# Side-chain recognition between a nanobody and a DUF6306 protein

The target is a DUF6306 domain-containing protein from Bacillaceae.

Target sequence: MGELINLLNSLLEAERAGVKTMDYLLKNYSSEQLKGKFKHVMADEAWSCAGLHESIVREGGVPSKATGDFTEKVMSKETLEEKLNLLNKGQGWVARKIDDALTYDIHEETRTFLIEMKNKHHDNISDMEKYLEESK

Starting nanobody, numbered sequentially along the chain: QVQLQESGGGLVEAGGSLRLSCLGSGLLFVLFEIGWFRQAPGKEREFVASISELGTTTNYADSVKGRFTISRDNAKNTVYLQMSSLKPEDTAVYYCAGDSLLGEEVWGQGTQVTVSS

This is the structural model for those sequences.
């Protein structure tokens, strides 16, 4: 039980950092196509934070107030392409951790949320991969 | 940044009903747990009701249980407070306030509710 809560909290901390990362990218890049993608990812990550918070409480845990350090890592990359590749790697990590969480005995509401969260992350990864491939 | 704005206040007879709205700005409204608070003249601000980010958990002050209902429509960035069976002691300025998962706290400007006998 403590393992599940630690896992869900690591996801919450990562998604908090994700929202902050998308805010950084929105403020620093002018392409209208990219801004639309960043807004969409940011909305999904904010929704993910809310759902993780409610899921942690439902599963009997205490939601973390911490934020992961992903935004600093993205900011340290020199090029936009490097930043976006790192973003996609981070979203991939989240999707794999959701698969880990789904192996636990959890409330159906939490299971339904995690499946939807995973699907949103996969869709966002695929959309960004297509953008990066087309911009070569 | 998220900003909150209340509406729906006014004058109503005792026993009447009123619906307050709390409209949030921006893409990040979903991060906020939203609460209603009220302050009558000469009194401290008191908690009325709250609703979690996705609406799955609600809380009410004992003085309003069974009479007030809080709800939320994230597609419209709005939280509602449906007030029924209003009493003169419900007269106050009503504020909505939010506390986000990113640690931001925000307050609206307030809306006056006056319940006449």

All structures and binding outcomes here are computer predictions, not measurements.

## 1. G55->R

The starting nanobody is the first template, the best design so far against which a mutant is judged. Its G55, in CDR2, only grazes target E54. The G55->R mutant is predicted to bind far worse and is set aside.

Despite its opposite charge, arginine engages E54 no more than glycine does, while binder L101 gains a contact with target A50. These contacts do not explain the loss; the loop may need glycine's backbone freedom.

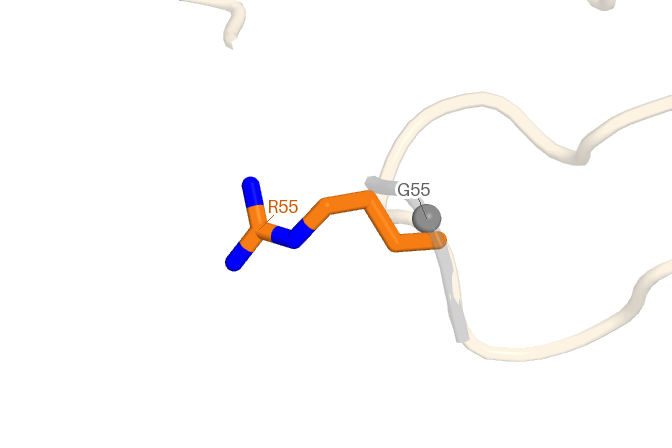
G55->R, with the old residue in gray and the new in orange; target residues, blue in close-ups, are too distant to appear here. Here and below, any dashes link polar atoms that lie close in one sampled model; a bond that most other predictions lack is treated as absent in the text.

## 2. T56->K

T56 in CDR2 rests against target E54 and hydrogen-bonds to it. Relative to the template, T56->K seems to strongly disfavor complex formation in the model.

Lysine still touches E54 and forms a salt bridge with target E109, and binder L101 gains contact with target A50. However, the hydrogen bonds to E54 from position 56 and from the backbone of binder E53 disappear. The new ion pair is apparently a poor substitute for threonine's short, well-placed side chain.

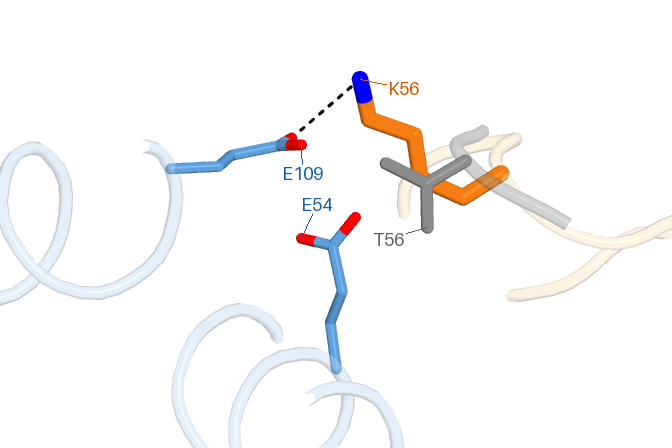
T56->K with target E54 and E109.

## 3. L27->E

L27 in CDR1 lies against target K39 and M42. By prediction, the L27->E mutant should bind less tightly than the template.

Glutamate leaves both partners and touches target A43 instead, forming no salt bridge with K39. Methionine and the hydrocarbon stem of lysine probably present a greasy surface that suits leucine better than a carboxylate.

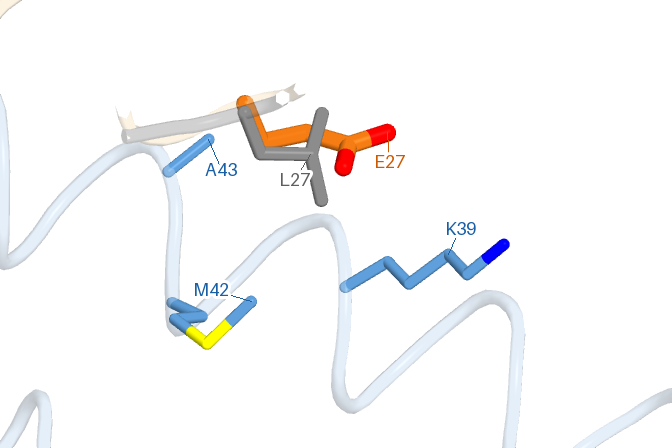
L27->E with target K39, M42 and A43.

## 4. S52->N

S52 in CDR2 hydrogen-bonds to target E54. For the S52->N mutant, we would expect binding to be much weaker than the template's.

The mutant cannot be placed reliably on the target, so its contacts are unknown. One possibility is that the larger amide does not fit where serine's hydroxyl sits.

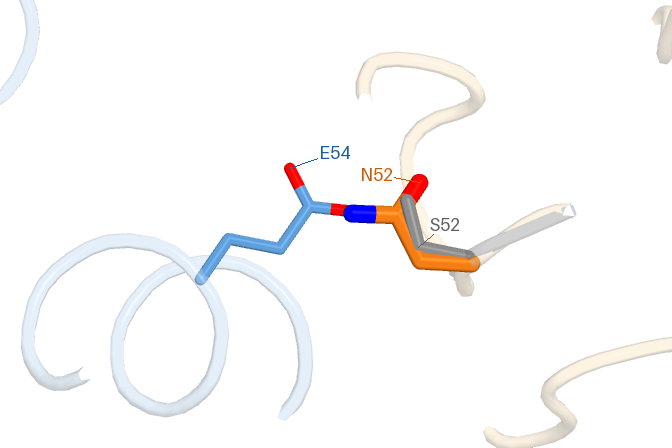
S52->N, superimposed on the template's pose, with target E54.

## 5. L31->I

L31 in CDR1 sits against target A46 and C49. L31->I is computed to be an affinity-reducing mutation.

Isoleucine keeps A46 but loses C49, and binder L28 parts from target M42. Moving the branch closer to the backbone probably spoils the fit, even though size and hydrophobicity hardly change.

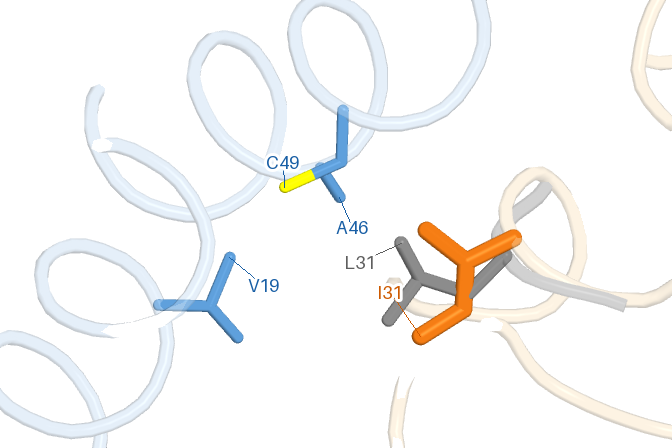
L31->I with target V19, A46 and C49.

## 6. E33->R

E33 in CDR1 has no persistent contact with the target. The E33->R mutant is predicted to bind better, and it becomes the template.

Arginine finds no lasting partner either. Binder L101 gains target A50 as binder E53 leaves it, and the hydrogen bonds from binder S52 and the E53 backbone to target E54 are lost. These shifts do not readily explain the gain. Reversing the charge may ease longer-range repulsion from the acidic surroundings of target E54.

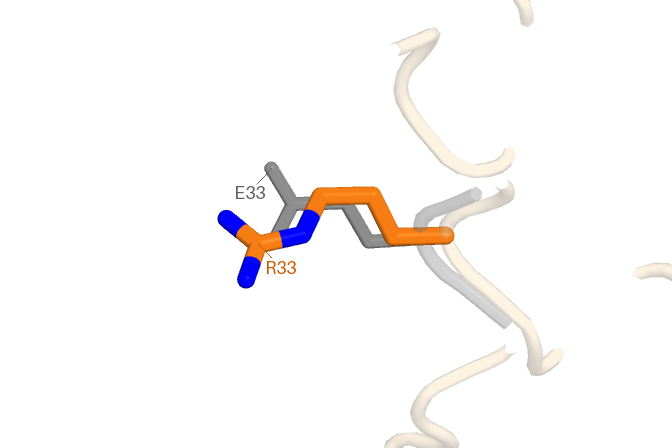
E33->R, with no target residue near enough to be drawn.

## 7. D99->E

D99 in CDR3 has no regular partner on the target. Relative to the template, D99->E seems to leave modelled complex formation essentially unaffected, and D99 stays.

Glutamate also makes no stable contact. Lengthening a side chain without changing its charge plausibly matters little when it does not engage the target.

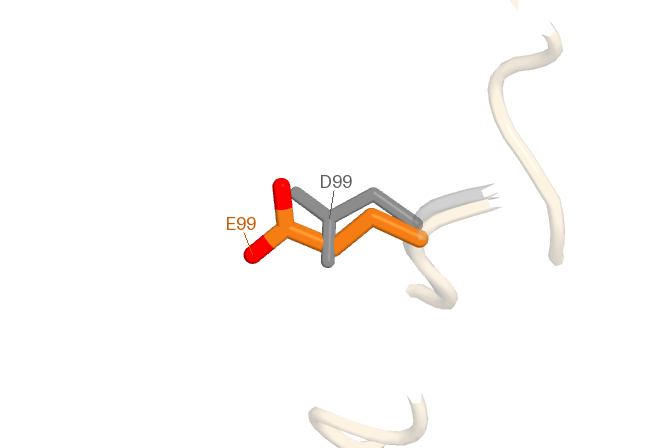
D99->E, with no target residue within drawing range.

## 8. L101->W

L101 in CDR3 nestles against target C49, A50 and H53, and its backbone hydrogen-bonds to target R16. The L101->W mutant is expected to bind far less tightly than the template.

Tryptophan leans on R16 but gives up the hydrogen bond and leucine's other contacts, while binder L102 loses R16. Binder S52 and E53 recover their hydrogen bonds to target E54, and E53 returns to A50, without rescuing the mutant. The indole is probably too large for the site.

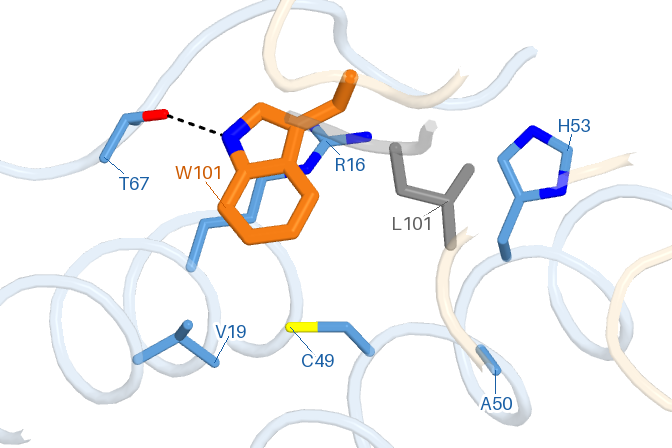
L101->W with target R16, V19, C49, A50, H53 and T67.

## 9. L101->S

Serine now replaces the same leucine beside target C49, A50 and H53. For the L101->S mutant, we would expect weaker binding than the template's.

The backbone bond to target R16 survives, but leucine's packing is gone and binder L28 loses target M42. Binder R33 now touches target H53, and binder S52 re-engages target E54. Taken with the tryptophan result, this suggests that the site needs to be filled without being crowded.

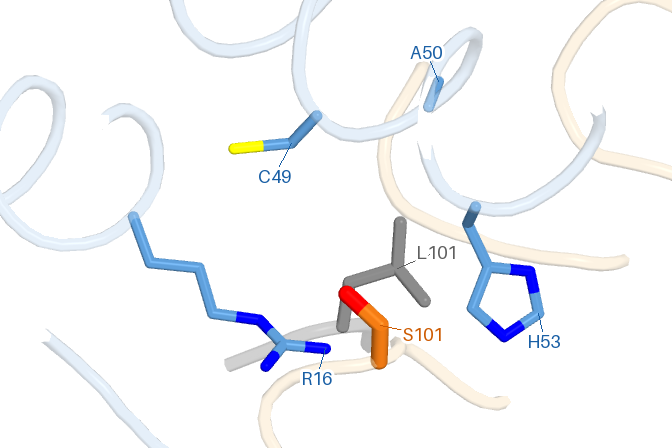
L101->S with target R16, C49, A50 and H53.

## 10. T56->Y

Binder T56 still touches and hydrogen-bonds to target E54 in this template. T56->Y is predicted to be a strongly affinity-reducing mutation.

Tyrosine spreads across target E54 and R58 but lacks threonine's hydrogen bond. Binder S52 and the L54 backbone gain bonds to E54, while binder E53 comes close to that like charge. As with lysine, a longer side chain seems unable to put its donor where E54 can accept it.

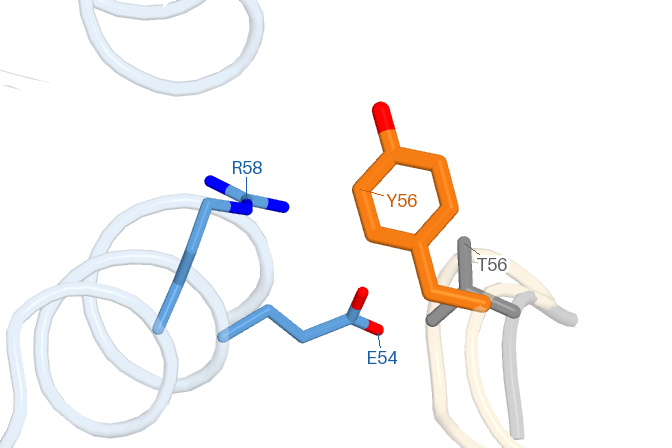
T56->Y with target E54 and R58.

## 11. E53->Q

E53 in CDR2 makes only glancing contact with target A50 in the template. The E53->Q mutant is predicted to bind better. It becomes the template, which now carries R33 and Q53.

Glutamine settles against A50. It has nearly glutamate's shape but no charge, so it is probably easier to bury beside a methyl group. It may also remove residual repulsion from target E54, which lies near binder E53 in the starting design.

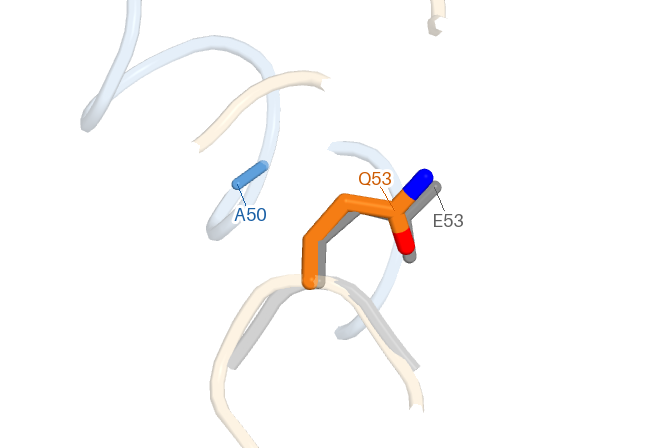
E53->Q with target A50.

## 12. L31->W

Binder L31 retains its contacts with target A46 and C49. Relative to the template, L31->W seems to heavily disfavor formation of the modelled complex.

Tryptophan keeps both partners, reaches target V19 and hydrogen-bonds to the A46 backbone, and binder L54 engages target E54. Yet binder L28 loses V19, and binder L101 loses its backbone bond to target R16. The large ring probably makes its contacts at the expense of its neighbors.

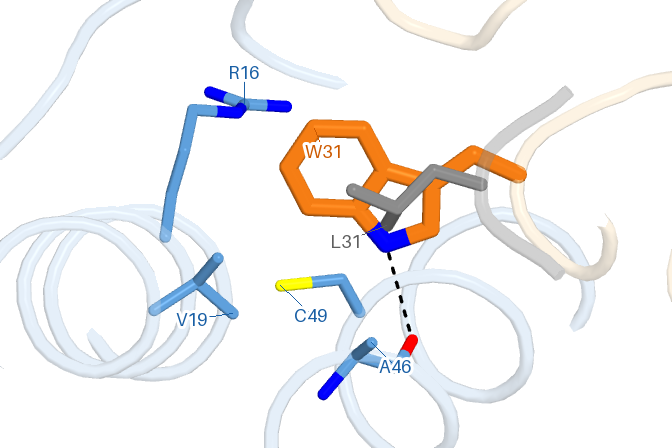
L31->W with target R16, V19, A46 and C49.

## 13. F32->Y

F32 in CDR1 makes no sustained contact with the target. By prediction, the F32->Y mutant should bind about as well as the template, which keeps F32.

Tyrosine is similarly unengaged, so its added hydroxyl presumably neither finds a target partner nor obstructs one.

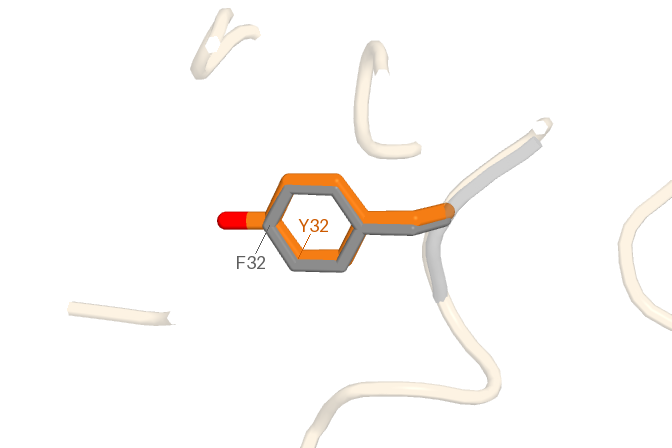
F32->Y, with no target residue close enough to show.

## 14. L102->D

L102 in CDR3 lies against target R16. For the L102->D mutant, we would expect binding to be far weaker than the template's.

No dependable bound arrangement emerges, so any explanation is tentative. Leucine may cover the nonpolar parts of the arginine, whereas a short aspartate is costly to strip of water and need not be positioned for a salt bridge.

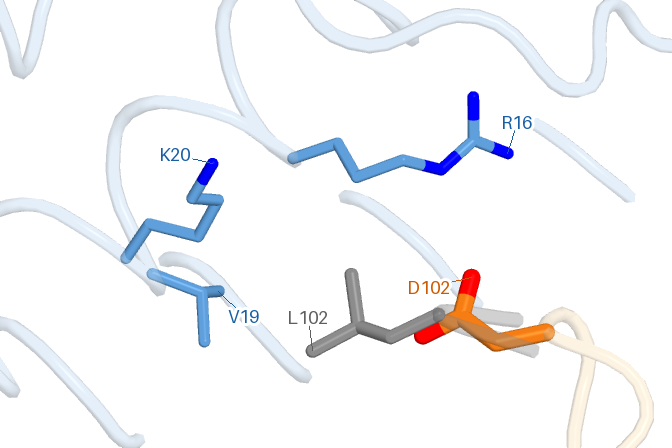
L102->D with target R16, V19 and K20.

## 15. L101->N

Binder L101 continues to touch target C49, A50 and H53, with its backbone bonded to target R16. L101->N is computed to reduce affinity sharply.

Asparagine keeps the R16 bond and H53 but loses C49 and A50. Binder L27 and L31 also lose target M42 and C49, respectively, although binder S52 and the Q53 backbone gain hydrogen bonds to target E54. Asparagine is roughly leucine's shape, which suggests that this position needs nonpolar character as well as fit.

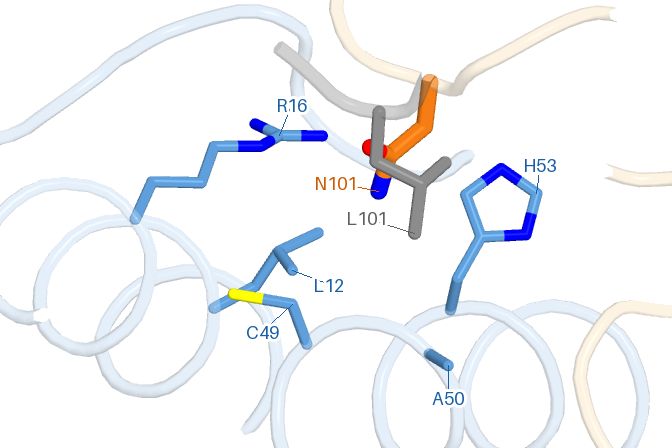
L101->N with target L12, R16, C49, A50 and H53.

## 16. L31->I

Isoleucine again replaces the binder leucine that meets target A46 and C49, this time alongside R33 and Q53. The L31->I mutant is predicted to bind far worse than the template.

As before, position 31 keeps only A46, and binder L28 loses target M42. The same losses in two backgrounds support a preference for leucine's particular shape.

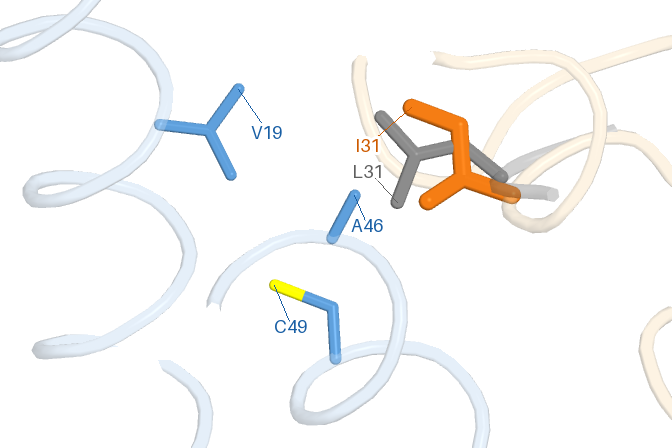
L31->I with target V19, A46 and C49 alongside.

## What the target asks of a binder

The best design is E33->R/E53->Q. It has a confidently modelled interface and is predicted to bind far better than the starting nanobody.

Final sequence: QVQLQESGGGLVEAGGSLRLSCLGSGLLFVLFRIGWFRQAPGKEREFVASISQLGTTTNYADSVKGRFTISRDNAKNTVYLQMSSLKPEDTAVYYCAGDSLLGEEVWGQGTQVTVSS

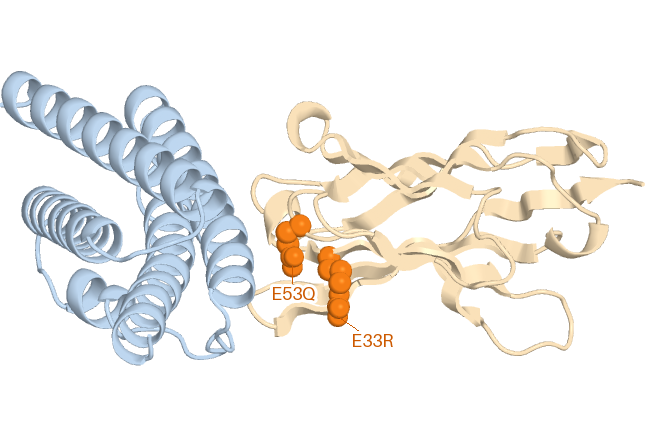
The whole final complex, with the target in pale blue, the binder in pale orange and the E33->R/E53->Q side chains as orange spheres.

The predictions favor medium-sized aliphatic side chains against this helical surface. In CDR1, L27 covers target K39 and M42, L28 covers V19 and M42, V30 meets A46, and L31 spans A46 and C49. In CDR3, L101 fits against target C49, A50 and H53 while its backbone bonds to target R16, on which binder L102 rests.

In CDR2, they favor small residues at 52 and 55, threonine at 56 to hydrogen-bond with target E54, and neutral glutamine at 53, which joins binder L54 against target A50. Arginine is preferred to glutamate at binder position 33, even without a lasting contact, while conservative mutations at 32 and 99 make little difference.

The predictions argue against acids at binder positions 27 and 102 despite the basic target residues nearby, against isoleucine or tryptophan at 31, against bulky or polar residues at 101, and against larger side chains at 52, 55 and 56. They favor keeping the leucine contacts intact and removing negative charge beside them, at 33 and 53.